# Mutating a minibinder against a Barstar family protein

A tyrosine on one of the target's helices lies against two helices of the starting binder, offering both an aromatic ring and a hydroxyl group. The target is a Barstar family protein from Gammaproteobacteria, and the design is a 74-residue minibinder.

Target sequence: MDDPQQTWDDYYSRIKTRKVDEATMLWENMLKAGVSSETVFAMDFTHFCDLPEKLKELGKQLSENYELEFSHVDDKGYQFLSGTTRPYGNELSQVDFIGWVEFMCDVAQSYSCVFSSFTIESPELGLIWSNKDVESEKG

Starting binder: MSSIELIEEQQAELIEIFKEIEEASEDLQISVGALRLIRRFMEESKSLSPEEAAEEFDEVAEELQKMLREARSR

The predicted pose of the binder on its target:
Amino acid sequence: MDDPQQTWDDYYSRIKTRKVDEATMLWENMLKAGVSSETVFAMDFTHFCDLPEKLKELGKQLSENYELEFSHVDDKGYQFLSGTTRPYGNELSQVDFIGWVEFMCDVAQSYSCVFSSFTIESPELGLIWSNKDVESEKG
Amino acid sequence: MSSIELIEEQQAELIEIFKEIEEASEDLQISVGALRLIRRFMEESKSLSPEEAAEEFDEVAEELQKMLREARSR
């Protein structure tokens, strides 16, 4: 008999593993493009939930550190929360970037929301990377 | 079979449908929706009679099968 809580935990664990793998692959690409430990980045992210009240609570926590925007609730009952570090810049190591992705996975899970996507940009290099650039490589 | 054992079998059957949904689609909105339906059934069935739980199980299973068909068609 599968335990319902274990099914939920396993599901989120697979999401987190996938997001971390995507972030790792992105960092390798970023290094090839000339990113260094002194490069300043801007980051964007999106979470969603099929229970808008849960997403609102996630937004309350994240609003302390991020500028946020909520989508309208769509016709299937989903709502999206987008956030950004802009206009502020961040110097990041690989460990910092992976830790940030892990945090986004964990904080979404704590509110029964889902961390959907993220982007990282170097304005100096004029380059932007998204986890969606590497999603197809898992299959 | 006791009512507890029947509900546990119903729960296991719903979880198996969810696993098929997840295998059929990478769409996180579909899989989250499926898990939420299963979780709701598990919470509600604690206070339902066996007849009420069977009705709710049928409704949830039908919705999950609809989601599975949608996942497979993408």

Every structure and effect on binding described here is a computed prediction, not a measurement. Each step makes one mutation in the best design so far and is compared with that design. Only favored mutations are carried forward.

## Step 1: Q11L

Q: What happens when Q11, on the binder's first helix, becomes leucine?

A: The calculation is indifferent to Q11L. The glutamine only grazes target P4, which may leave little to lose. The variant has no reliable pose from which to read new contacts.

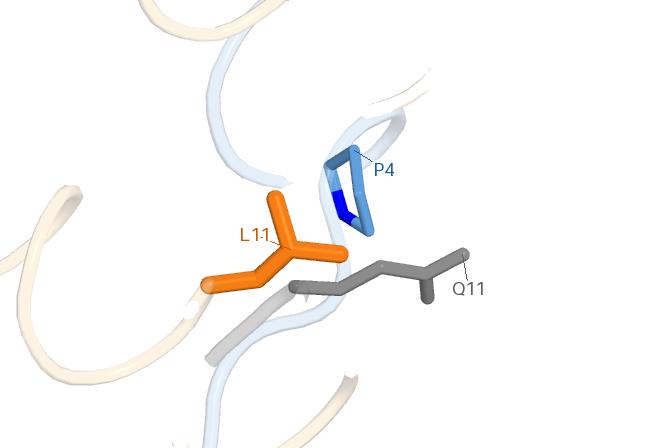
Q11L beside target P4, with the old side chain in gray, the new one in orange and the target in blue. Each close-up shows one of several predicted models, with close polar atoms joined by dashes; a bond that most other predictions lack is treated as absent in the text.

## Step 2: L28R

Q: How does arginine fare in place of L28 on the binder's second helix?

A: L28R is disfavored by the calculation. Leucine nestles against target I15, F48 and V114. The arginine's placement is uncertain, but a charge probably suits this nonpolar patch poorly.

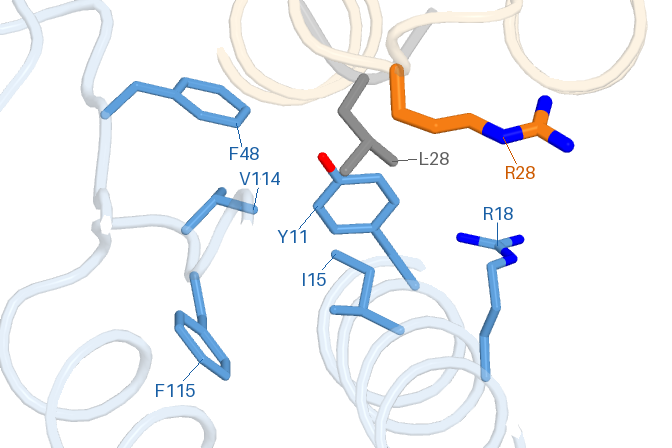
L28R with target Y11, I15, F48 and V114.

## Step 3: Q29G

Q: What if the next binder residue, Q29, becomes glycine?

A: The calculation disfavors Q29G. Glutamine rests against target F48 and Y78, with a backbone hydrogen bond to Y78. The variant cannot be placed reliably, though glycine may cost both packing and helix stability.

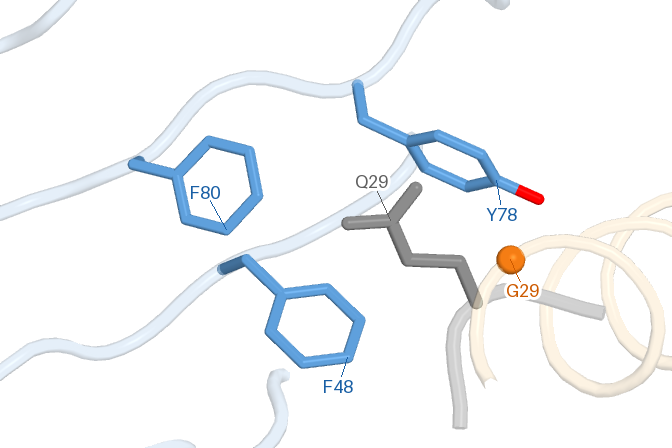
Q29G with target F48, Y78 and F80.

## Step 4: I15K

Q: What does lysine do in place of I15 on the binder's first helix?

A: I15K is neither favored nor disfavored. The isoleucine only brushes target D2 and T7. Lysine could in principle pair with the aspartate, but the pose is too uncertain to tell.

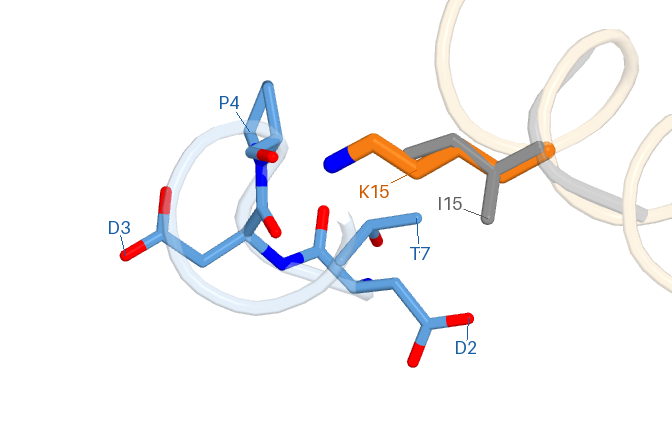
I15K laid onto the earlier design's pose, with target D2, D3, P4 and T7.

## Step 5: I15N

Q: And asparagine at the same position?

A: I15N also comes out about level. Like isoleucine, asparagine just reaches target D2 and T7, suggesting that this position contributes little in this design.

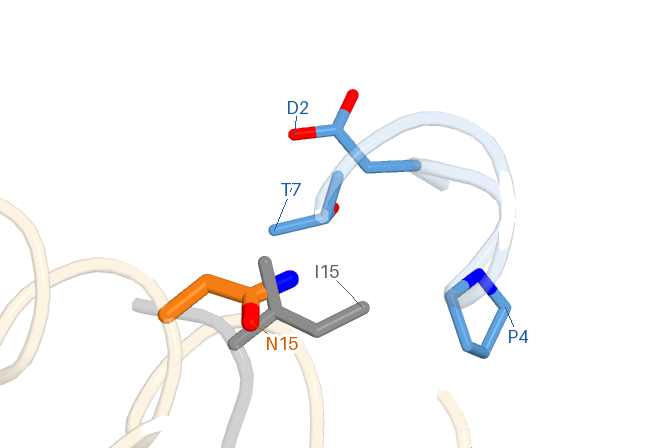
I15N with target D2, P4 and T7.

## Step 6: I38V

Q: What follows from shortening I38, on the binder's second helix, to valine?

A: I38V is strongly favored by the calculation and is carried forward. Neither residue touches the target consistently, although binder L28 gains contact with target R18. The contacts do not explain so large an effect. One possibility is that losing a methyl group changes how the binder's helices settle together.

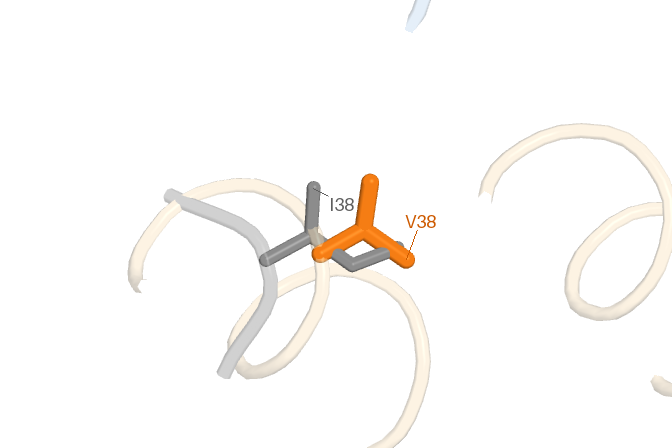
I38V, with no target residue near enough to be drawn.

## Step 7: S31W

Q: How does tryptophan fare in place of S31 on the binder's second helix?

A: The calculation strongly disfavors S31W. Serine sits against target Y11 and hydrogen bonds to it. No dependable pose emerges for the variant; the bulky indole probably crowds the tyrosine, and the serine hydroxyl is gone.

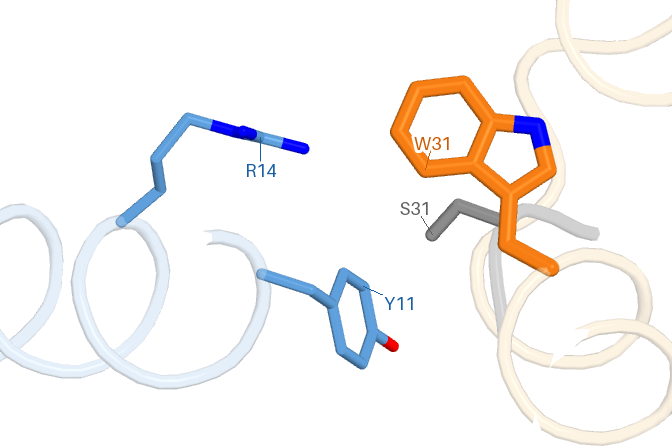
S31W with target Y11 and R14.

## Step 8: L28A

Q: What if binder L28 becomes alanine?

A: L28A is heavily disfavored. In the best design so far, leucine touches target I15, R18, F48 and V114. The variant's pose is uncertain, but a methyl group is unlikely to fill that space. Together with L28R, this suggests a need for nonpolar bulk.

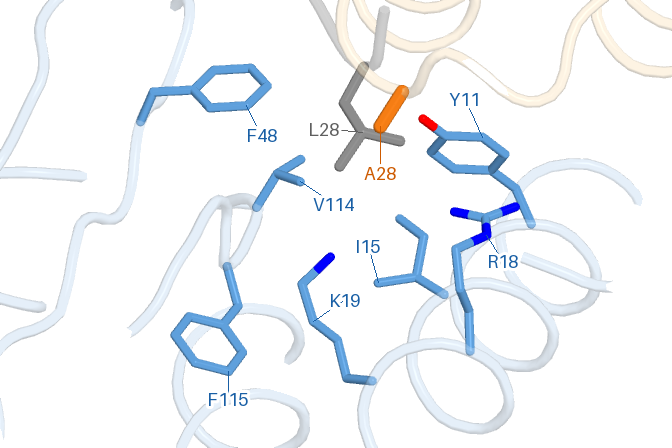
L28A with target I15, R18, F48 and V114.

## Step 9: V32F

Q: What happens when V32, on the binder's second helix, becomes phenylalanine?

A: The calculation favors V32F by a wide margin, and it joins I38V. Phenylalanine keeps valine's contacts with target Y11 and V114, including a backbone hydrogen bond to Y11, and also reaches W8, F48 and D50. The ring appears to fill an aromatic hollow that valine leaves partly empty.

Elsewhere, binder Q29, L35 and M42 gain contacts with target F80, T7 and D3, respectively. Binder L28 loses its contact with target R18, and binder R36 its hydrogen bond to the backbone of target S112.

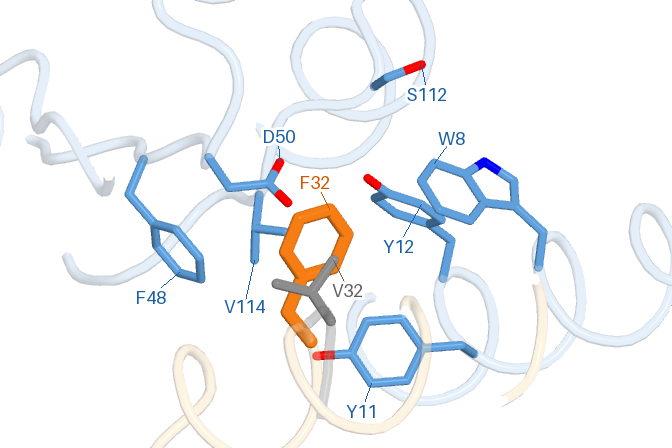
V32F with target W8, Y11, F48, D50 and V114.

## Step 10: F32L

Q: How does leucine compare with the binder's new F32?

A: F32L is strongly disfavored. Leucine still meets target W8, F48 and V114 and keeps the backbone hydrogen bond, but no longer lies against Y11 or D50. Binder L35 and E43 lose target T7 and P4, respectively, although binder R36 regains its bond to target S112. Being nonpolar seems insufficient without the ring's size and flat face.

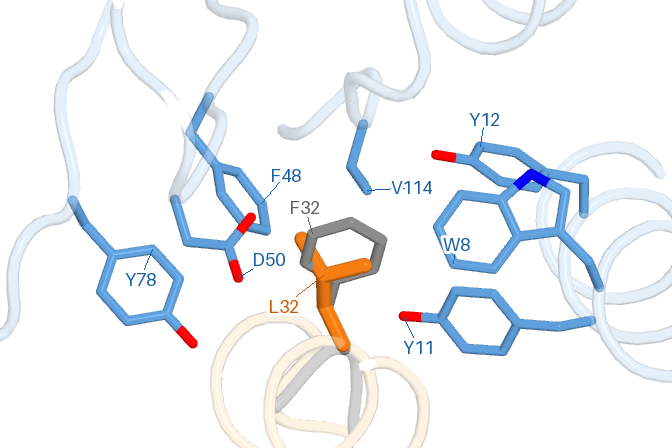
F32L with target W8, Y11, F48 and V114.

## Step 11: F32E

Q: What about glutamate in place of binder F32?

A: The calculation sharply disfavors F32E. Glutamate retains target Y11, F48 and V114 and adds a hydrogen bond to Y78, but loses W8 and brings its negative charge close to D50. Repulsion and the cost of burying a charge probably outweigh the new bond.

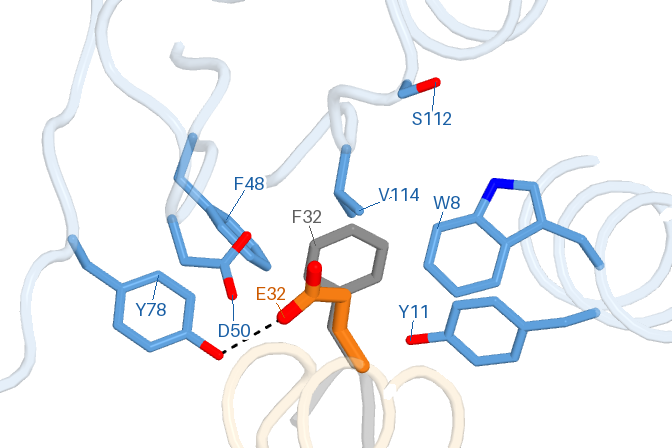
F32E with target W8, Y11, F48, D50 and Y78.

## Step 12: M42A

Q: What if M42, farther along the binder's second helix, becomes alanine?

A: M42A is favored by the calculation and is kept alongside V32F+I38V. Methionine touches target D3 and P4, whereas alanine touches only P4. Binder E43 loses target P4, but binder I15 now presses against target P4 and T7, and binder F18 also reaches that threonine. The smaller side chain may let the target's N-terminal segment settle against the binder's first helix.

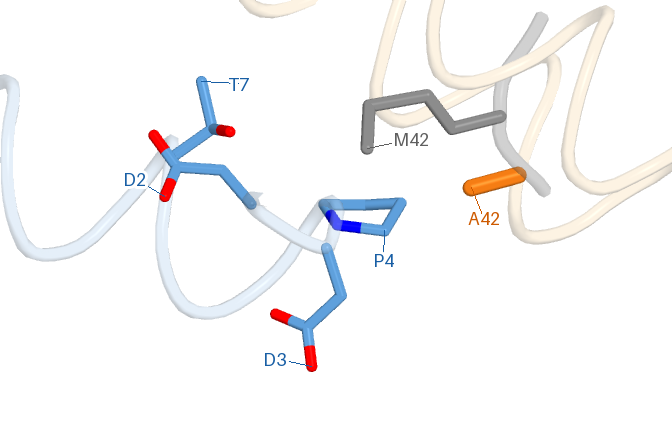
M42A with target D2, D3, P4 and T7.

## Step 13: L35A

Q: What does alanine do in place of L35 on the binder's second helix?

A: The calculation disfavors L35A. Leucine spans target T7, W8 and Y11, while alanine reaches only the aromatic pair. Binder F32 picks up contact with target D50, which apparently does not make up for the lost nonpolar surface.

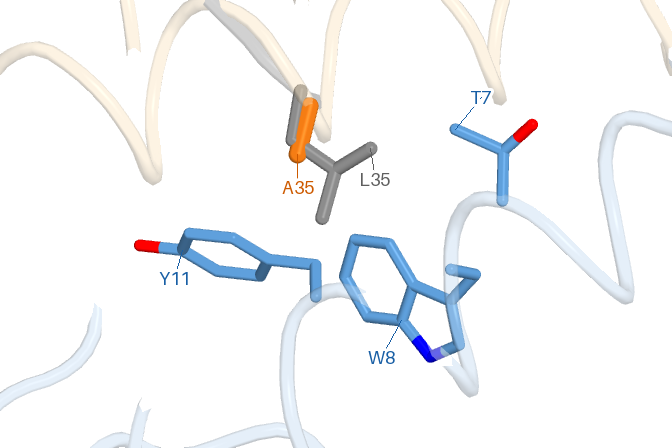
L35A with target T7, W8 and Y11.

## Step 14: S31V

Q: How does valine fare in place of binder S31?

A: S31V is disfavored. Valine still touches target Y11, but its side chain cannot hydrogen bond. Binder F18 and E22 also lose contact with that tyrosine, and binder L28 with target V114, so the hydroxyl may help organize the surrounding packing.

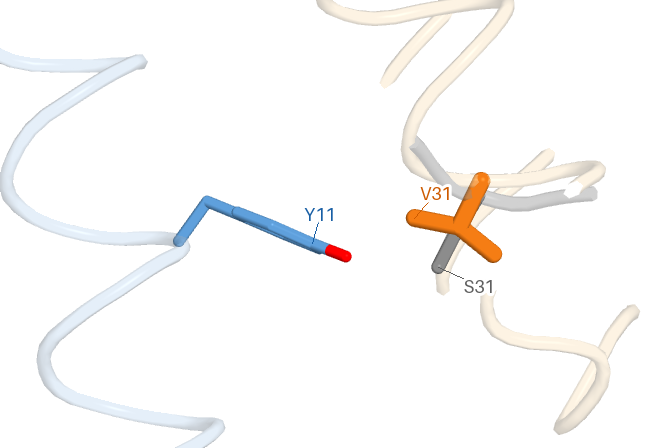
S31V with target Y11.

## Step 15: K19L

Q: What happens when K19, on the binder's first helix, becomes leucine?

A: The calculation shows no clear preference, so K19L is not kept. Lysine forms a salt bridge with target D2, whereas leucine merely skims target R14. Binder I15 loses target P4 and binder E26 nears the like-charged target E135, while binder R39 gains a hydrogen bond to target Q5. These shifts may cancel, or the salt bridge may be worth little.

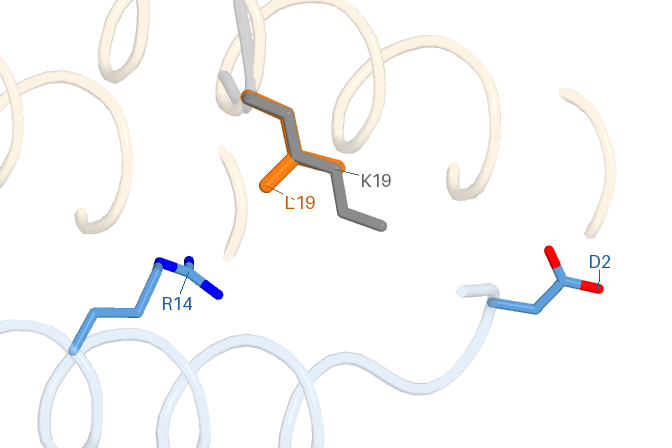
K19L with target D2 and R14.

## Step 16: S31A

Q: What if binder S31 becomes alanine?

A: S31A is disfavored by the calculation. Alanine hardly reaches target Y11 and lacks serine's hydrogen bond. That tyrosine also loses its packing with binder E22 and its backbone hydrogen bond with binder F32, while binder L28 parts from target V114. Small size alone seems not to be enough.

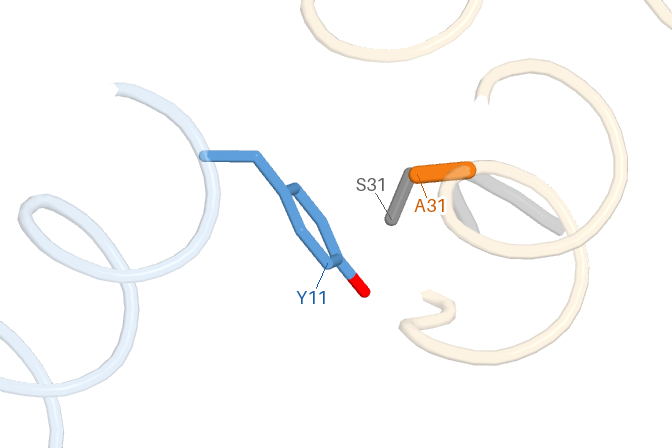
S31A with target Y11.

## Step 17: S31T

Q: How does threonine compare with binder S31?

A: S31T is about neutral in the calculation, so serine stays. Threonine preserves both the contact and the hydrogen bond with target Y11. Since the similarly shaped valine is disfavored, the hydroxyl is probably what matters.

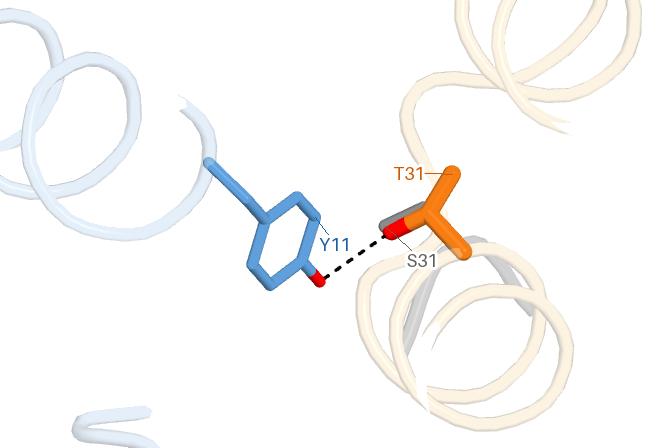
S31T with target Y11.

## V32F+I38V+M42A: what the target wants

The best design overall carries V32F+I38V+M42A. The calculation strongly favors it over the start, and its interface is predicted with confidence.

Final binder: MSSIELIEEQQAELIEIFKEIEEASEDLQISFGALRLVRRFAEESKSLSPEEAAEEFDEVAEELQKMLREARSR

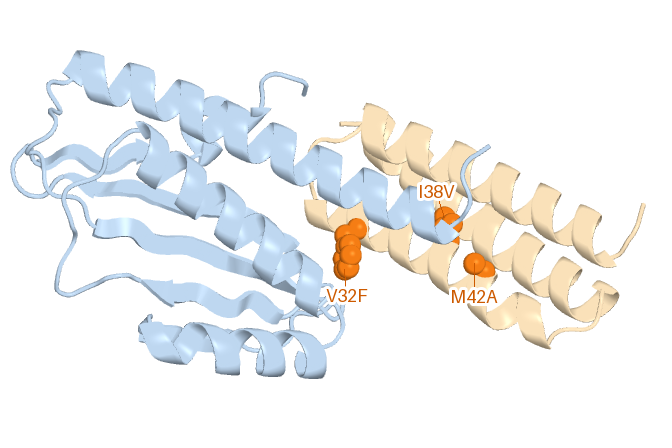
The final complex, with the target in pale blue, the binder in pale orange and the side chains changed by V32F+I38V+M42A as orange spheres.

The predictions favor an interface carried by the binder's second helix. Position 32 does best with phenylalanine among target W8, Y11, F48 and V114. Binder positions 28 and 35 prefer leucine's nonpolar bulk, and position 31 a small hydroxyl-bearing residue that can hydrogen bond to target Y11. At position 29, glutamine against target F48 and Y78 is preferred to glycine. Smaller residues are favored at 38 and 42, apparently for indirect reasons.

Salt bridges join binder E22 to target R14 and binder R36 to target D50, though no step tests their worth. The mutations tried at binder positions 11, 15 and 19 make little predicted difference.

The predictions argue against arginine at binder position 28, glutamate or a smaller aliphatic residue at 32, alanine at 28 or 35, and losing the hydroxyl at 31.